Side-chain substitutions in a nanobody modelled against a HEAT repeat protein

The site on this HEAT repeat domain-containing protein from Eubacteriales posed a problem of mixed chemistry. Its largely helical surface placed acidic side chains and a lysine alongside a histidine and several nonpolar groups, so a binder had to accommodate charge and hydrocarbon within a small area. None of the binders was made or assayed, and all structures and binding effects are computational predictions.

Target sequence: MIFGDKSKKIETYAKKGKSAKIIPLLTDRKKDVRMSAIKALGNIGDDHCVNNLLLLLGDPDPEIRRQTAASLGDIGKDVCKTHLQSRVKQETDEKVLDAMHDSIMRISAKVGYVK

Starting nanobody (VHH): QVQLVESGGGSVQAGGSLRLSCAASGKTSSLKAIGWFRQAPGKEREGVAALHLRSLITYYADSVKGRFTVSLDNAKNTVYLQMNSLKPEDTALYYCAASKRSSSDLLPPEKYDYWGQGTQVTVSA

Predicted starting complex, target first:
């Protein structure tokens, strides 16, 4: 029972803010697990979450890149916006571009007046 | 379902400035980008500048970079093109266009879904 166990573990770790327990699941062989981990790190948002998610903006799978862009938007830190703005110039997938532009907008609404 | 109306064109001497307006109406919620194009007599329509409506990222053709600035007044559903340091080479019919697509750069004309009627800009030496 691998799907149920990992999904439940991810949810539990996310509620407790335990990003270090979720990060290894970013390389799980099952895409559903990787996608769930990316979403969960977006809900925690500490520096480890940010650093690991930024690496995934270059993932060969456009669904992974799309979810990563969305999770960076959920975190809402200025460093996420800066990297998304840079990566937009290289991105070719229209759905990933949509997610990147949306996340840049969401982050700008949170932190624009701070900087 | 979207209407675009340009205004602000006119005649100016080289070195002068003009501001074009593009007012959008209708079902604008599906739009992701507004672009400015220009067409001089005997030439193909070319992209000048664009603005992504959510991220506010802007794109410019090399020939206008540093001289032209695109901006949005969301309350008025209006996009502006501020044109400074105008040159005779900028003389053209200027169009605004709207697209339902996102991109990493200026989109070609065929990727735009809605077009205005155009406004003339004439720059004399």
């Amino acid at each position: 029972m691998i799907f149920g166990d990992k999904s439940k573990k991810i949810e539990t770790y996310a509620k407790k803010g335990k990003s270090a327990k979720i990060i290894p699941l970013l390389t799980d062989r099952k895409k559903d697990v990787r996608m769930s981990a990316i979403k969960a790190l977006g809900n925690i948002g500490d520096d480890h979450c940010v650093n690991n998610l930024l690496l995934l903006l270059g993932d060969p799978d456009p669904e992974i890149r799309r979810q990563t862009a969305a999770s960076l938007g959920d975190i809402g830190k200025d460093v996420c916006k800066t990297h998304l703005q840079s990566r937009v110039k290289q991105e070719t997938d229209e759905k990933v571009l949509d997610a990147m532009h949306d996340s840049i907008m969401r982050i700008s609404a949170k932190v624009g007046y701070v900087k | 379902q979207v209407q675009l109306v340009e205004s602000g064109g006119g005649s100016v001497q080289a070195g002068g400035s003009l501001r074009l307006s593009c007012a959008a109406s209708g079902k604008t919620s599906s739009l992701k980008a507004i672009g400015w194009f220009r067409q001089a007599p005997g030439k193909e329509r070319e992209g000048v500048a664009a603005l992504h409506l959510r991220s506010l990222i802007t794109y410019y053709a090399d020939s206008v970079k540093g001289r032209f600035t695109v901006s949005l007044d969301n309350a008025k559903n209006t996009v502006y093109l501020q044109m400074n340091s105008l040159k005779p080479e900028d003389t053209a019919l200027y169009y605004c266009a709207a697209s339902k697509r996102s991109s990493s750069d200026l989109l070609p004309p065929e990727k735009y879904d809605y077009w205005g009627q155009g406004t003339q800009v004439t720059v004399s030496a």

Residues are numbered sequentially along each chain, without an antibody numbering scheme. In the starting model, the binder's CDR1 and CDR2 loops lay against target V88, D98, H101, D102, I104 and M105, while CDR3 reached K89, E94, L97, D98 and H101. Each variant carried one substitution in the binder and was compared with the best design so far, initially the starting sequence.

With I57Y, the best design so far was predicted to remain the better binder. The CDR2 isoleucine had rested against target V88 and H101, whereas the tyrosine variant could not be placed reliably on the target. The larger, polar-tipped ring may have been a poor fit for this space.

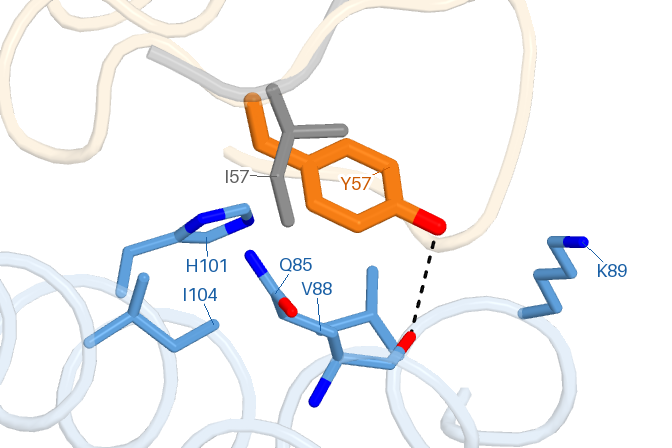
I57Y near target V88 and H101, with the old side chain in gray, the new one in orange and target residues in blue. Throughout, dashed lines are the polar contacts of just the one model drawn; some don't hold up in repeat predictions, and the text doesn't count them.

With I57K in place, the modelled binder bound far worse, and its position on the target became uncertain. Lysine plausibly brought a charge that was costly to bury beside target V88, where isoleucine had offered only hydrocarbon.

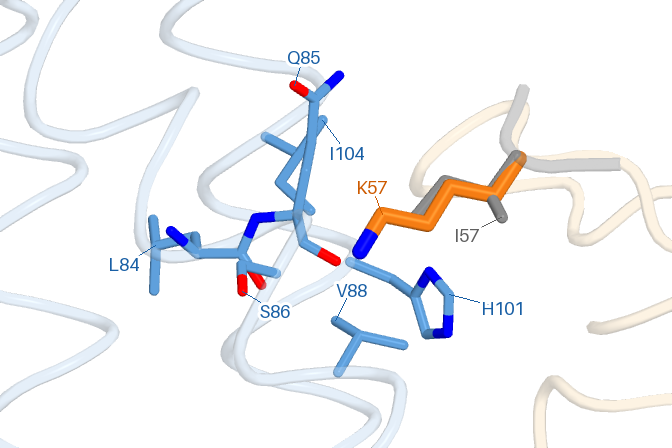
I57K laid onto the earlier design's pose, with target Q85, V88, H101 and I104.

The prediction for S103N was no real difference in affinity. This CDR3 residue made a backbone hydrogen bond to target H101 as either serine or asparagine, which may explain why the side chain mattered little. Binder I57 lost its contact with target V88, and the variant was not kept.

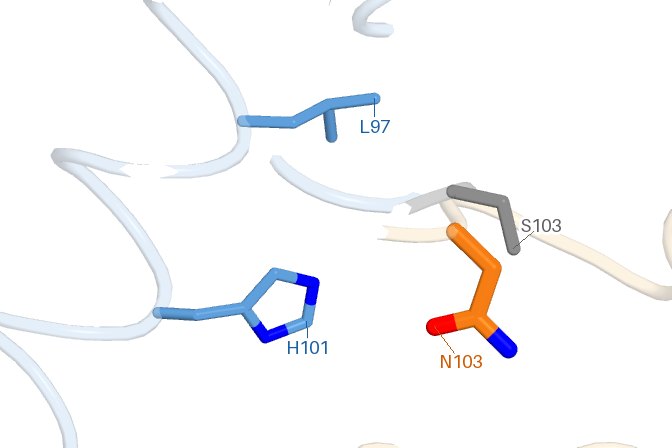
S103N with target L97 and H101.

The binder with S104H was expected to bind about as avidly as the best design so far. The CDR3 histidine retained serine's contact with target K89, reached the loop residue E91 and hydrogen-bonded to its backbone. There was apparently room for a ring, but the added contacts brought no clear advantage, and serine stayed.

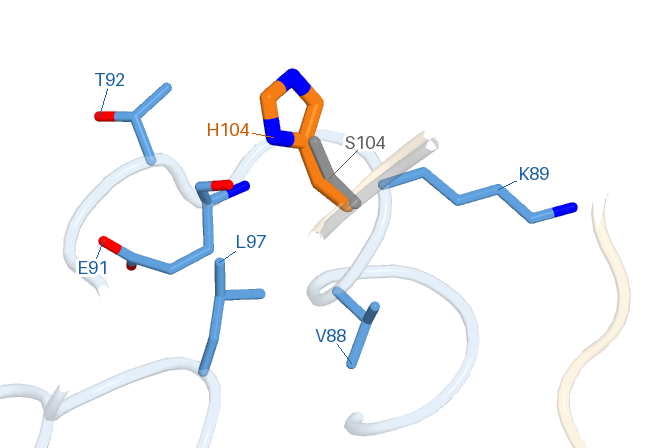
S104H with target K89, E91 and T92.

S55Y left the best design so far well ahead in predicted binding. The CDR2 serine had hydrogen-bonded to target H101 while nestling against H101 and I104. No dependable complex emerged with tyrosine, which was probably too large to hold a hydroxyl so close to the helix.

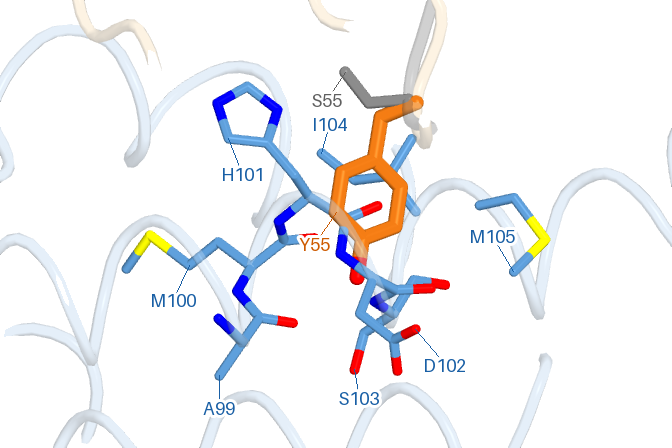
S55Y laid onto the earlier design's pose, with target H101, I104 and M105.

With I57D, computed binding was far worse. The isoleucine contacts with target V88 and H101 gave way to an uncertain binding mode. Since both charges had fared badly here, and worse than tyrosine, the likely difficulty was placing a charge of either sign against a largely nonpolar patch.

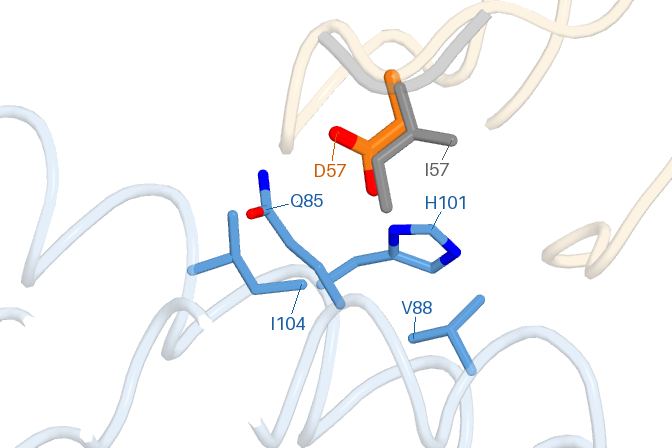
I57D with target Q85, V88, H101 and I104.

For K32V, the prediction was a loss in affinity. The CDR1 lysine had lain against target D98 and formed a salt bridge with it, and the valine variant lacked a well-defined placement. A short, neutral side chain could not pair with the carboxylate, which probably accounted for the loss.

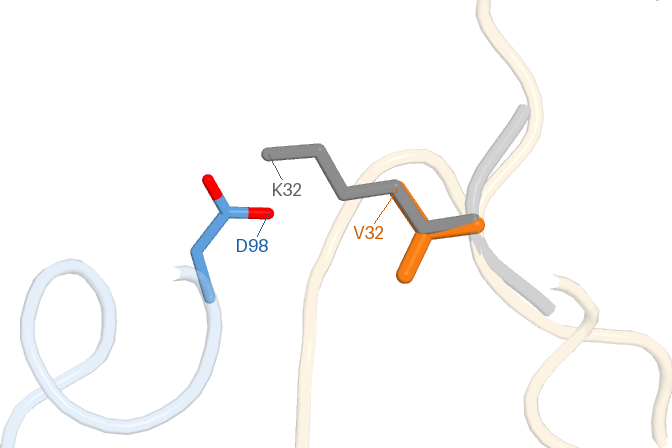
K32V with target D98.

The Y59F binder was expected to match the best design so far in binding strength. The CDR2 tyrosine only grazed target V88 and H101, and phenylalanine similarly brushed V88 and K89. The hydroxyl therefore seemed to contribute little in this design, and the substitution was not adopted.

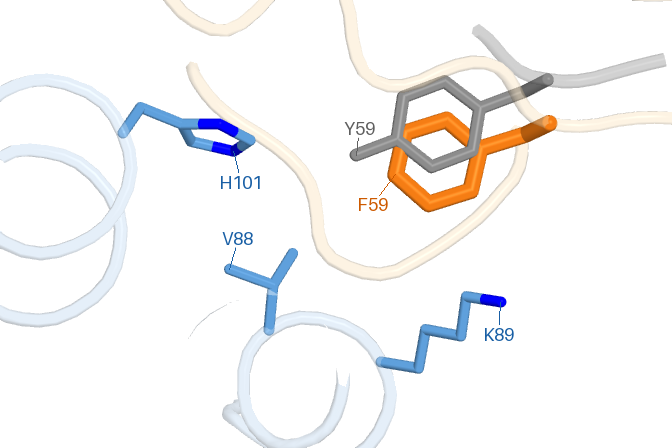
Y59F with target V88, K89 and H101.

S55G was predicted to fall far behind the best design so far as a binder. Glycine removed the side chain that had hydrogen-bonded to target H101 and touched I104, and the complex could not be modelled with confidence. Together with S55Y, this suggested a need for a small polar group, although added loop flexibility may also have contributed.

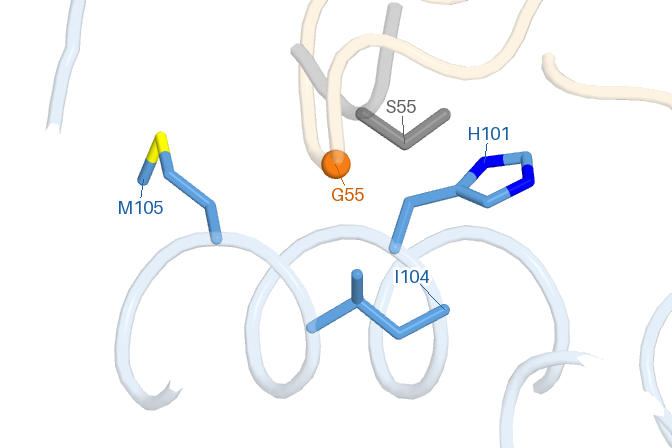
S55G with target H101, I104 and M105.

With S102K in place, the modelled binder bound far worse. The CDR3 serine had touched target L97 and hydrogen-bonded to D98, but the lysine variant had no reliable position on the target. Although the nearby acids might have suited a positive charge, the long side chain probably lacked room.

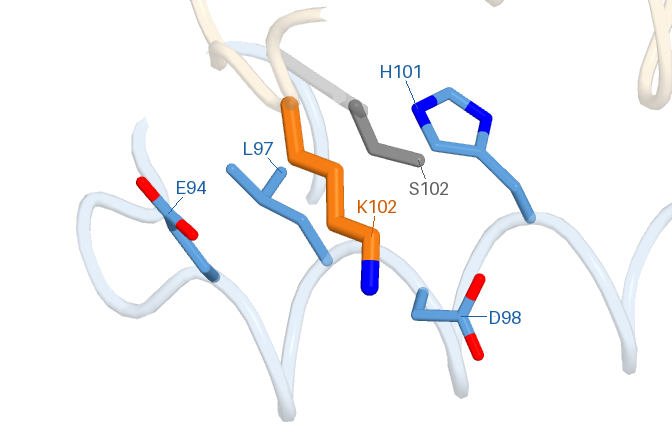
S102K with target E94, L97, D98 and H101.

The computed effect of S102V on affinity was negligible. Valine gave up serine's hydrogen bond but fitted against target L97, D98 and H101. Binder R54 gained a salt bridge with D98 and contact with H101, while binder I57 lost contact with H101. Compactness thus appeared more important than the hydroxyl at position 102, and serine was retained.

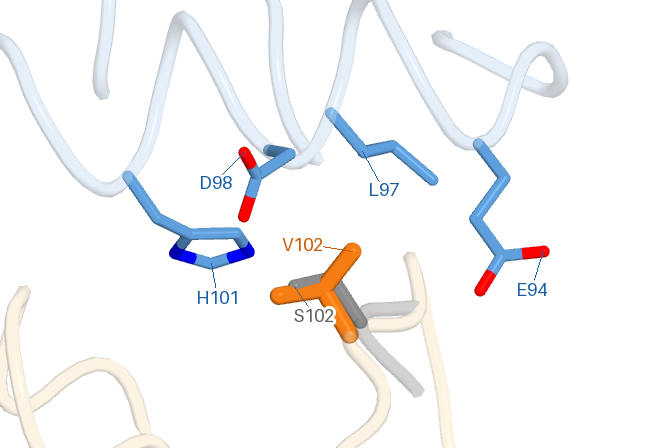
S102V with target E94, L97, D98 and H101.

The binder with R54K was expected to bind more avidly than the best design so far, and replaced it. Like arginine, the CDR2 lysine formed a salt bridge with target D102 and lay against M105, although its packing against D102 lapsed, as did the contact of binder I57 with H101. The smaller charged group may have fitted more easily, but the contacts alone did not explain the gain.

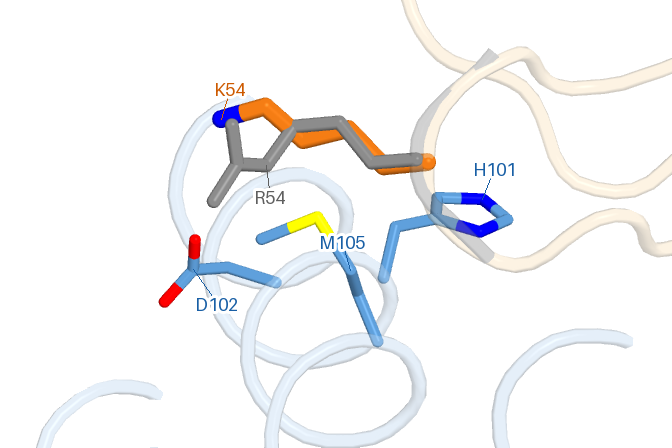
R54K with target H101, D102 and M105.

Introduced into the R54K design, I57V was predicted to bind about equally well. Isoleucine had touched only target V88 here, whereas valine met both V88 and H101. Binder T58 gained a backbone hydrogen bond to target K89, and binder Y59 and S104 gained contacts with K89 and E91, respectively. Binder K32 lost its packing against D98. The smaller aliphatic residue was tolerated but was not carried forward.

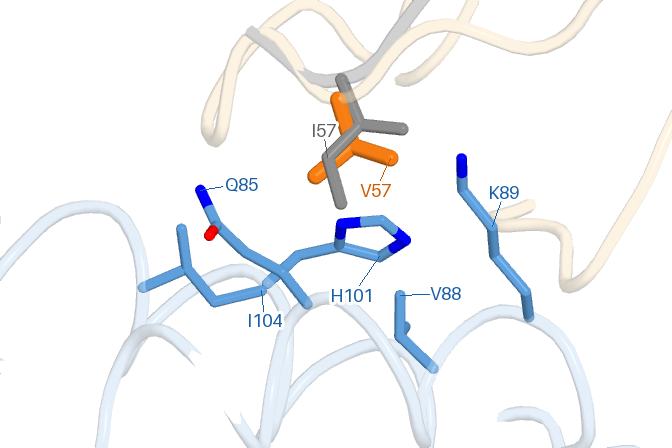
I57V with target Q85, V88, K89 and H101.

With P108K, the modelled binder bound better and became the best design so far. Neither proline nor lysine at this CDR3 position made a persistent target contact, so the effect was presumably indirect, perhaps through loop shape or overall charge. Binder K54 regained its packing against target D102, and binder T58 and Y59 engaged K89 through a backbone hydrogen bond and packing, respectively. In exchange, binder K32 no longer packed against target D98, the salt bridge from binder R101 to target E94 was lost, and so was the backbone hydrogen bond from binder S103 to target H101. These mixed changes gave no clear reason for the gain.

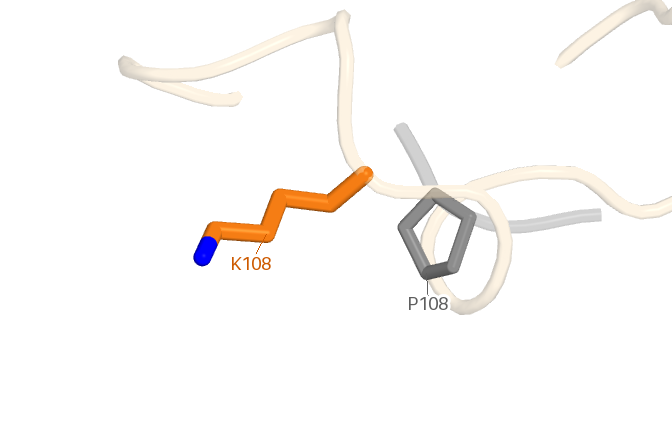
P108K, with no target residue close enough to be drawn.

The prediction for Y59V, made in the design carrying R54K and P108K, was a loss in affinity. Tyrosine now lay against target K89, whereas valine made no lasting contact, and the backbone hydrogen bond from binder T58 to K89 also disappeared. Given the earlier tolerance of phenylalanine, the reach of an aromatic ring seemed to be what mattered. Tyrosine was kept.

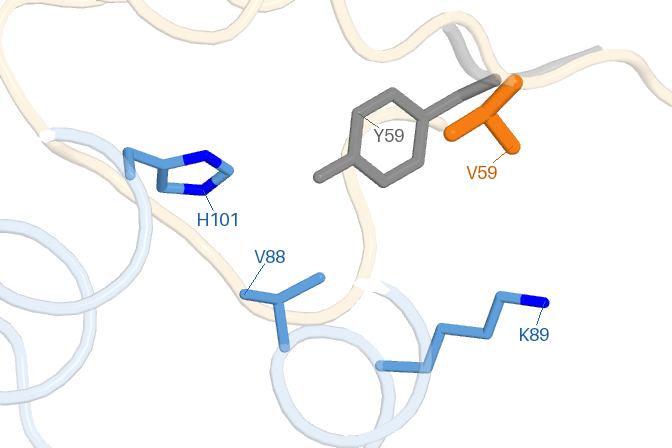
Y59V with target V88, K89 and H101.

When I57V was introduced alongside R54K and P108K, the binder was expected to bind more avidly than the best design so far, and the substitution was adopted. Isoleucine had been touching target Q85 and H101, while valine sat against V88 and H101. Binder S102 also gained a backbone hydrogen bond to target E94. The shorter side chain may have settled better onto the nonpolar patch, although its earlier neutral result indicated that the benefit depended on the rest of the binder.

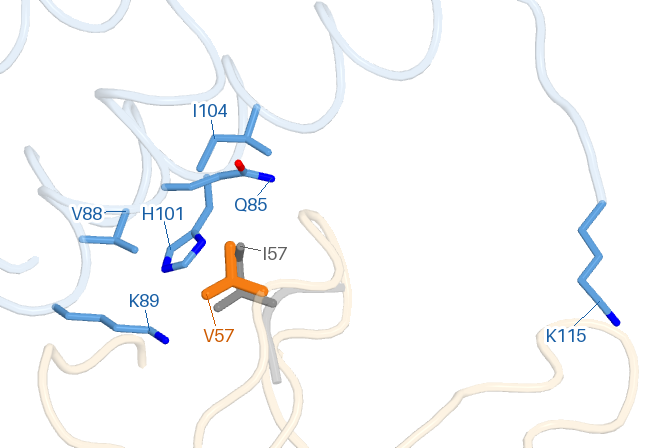
I57V in the design carrying R54K and P108K, with target Q85, V88 and H101.

K100E left predicted binding level with that of the best design so far. The CDR3 lysine had no steady contact with the target, and glutamate only skimmed target E94. The charge reversal was probably tolerated because the position lay at the margin of the interface, and it was not kept.

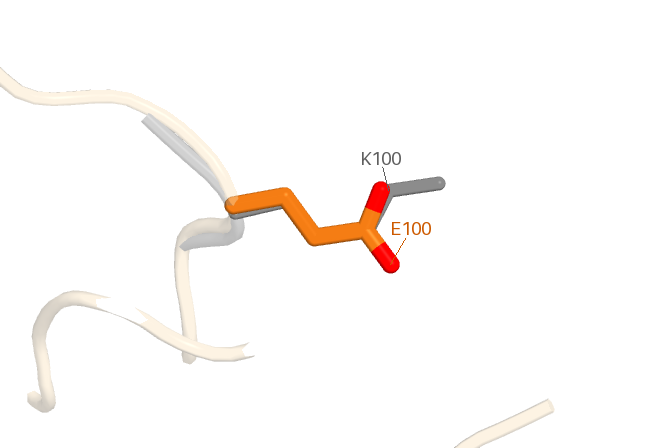
K100E, with no target residue close enough to be drawn.

With K32G in place, computed binding was far worse. The salt bridge to target D98 vanished, and glycine made no stable contact of its own. Binder K54 lost its packing against D102, and binder S102 lost both its contact with L97 and its backbone hydrogen bond to E94. A new hydrogen bond from binder Y59 to target H101 did not compensate. As with K32V, the result suggested that the charge pair helped anchor the binder.

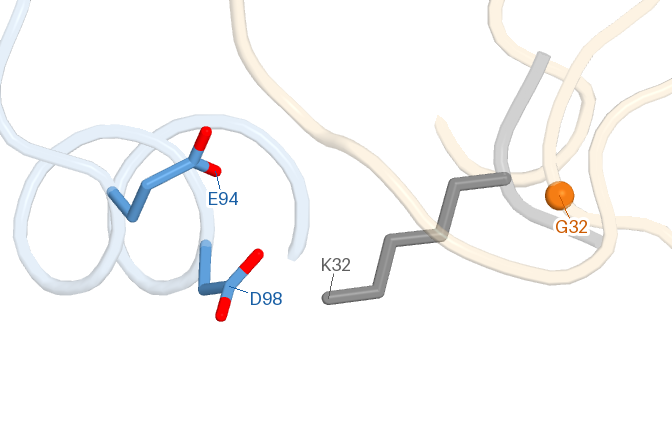
K32G with target E94 and D98.

The best design overall carried R54K, I57V and P108K. It was predicted to bind far better than the starting nanobody, and its interface was modelled with confidence.

Final sequence: QVQLVESGGGSVQAGGSLRLSCAASGKTSSLKAIGWFRQAPGKEREGVAALHLKSLVTYYADSVKGRFTVSLDNAKNTVYLQMNSLKPEDTALYYCAASKRSSSDLLKPEKYDYWGQGTQVTVSA

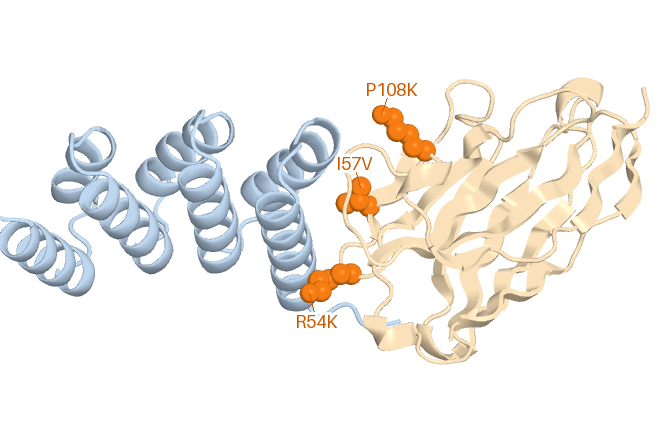
The whole final complex, with the target in pale blue, the binder in pale orange and the side chains that differ from the start as orange spheres.

Overall, the predictions favored positive side chains opposite two target acids, with lysine at binder position 32 for D98 and lysine over arginine at 54 for D102. Target H101 lay between these and the nonpolar contacts, touched by binder H52, S55 and V57. The models preferred serine at 55 to hydrogen-bond with H101, a small aliphatic residue at 57 against V88, and a compact residue at 102 beside L97 and D98. They also favored an aromatic ring at 59 near target K89, and lysine over proline at 108 despite its lack of direct contact. Positions 100, 103 and 104 each tolerated the one alternative tried. The predictions argued against removing the charge at 32, placing tyrosine or glycine at 55, putting a charge or tyrosine at 57, shortening 59 to valine, and introducing lysine at 102.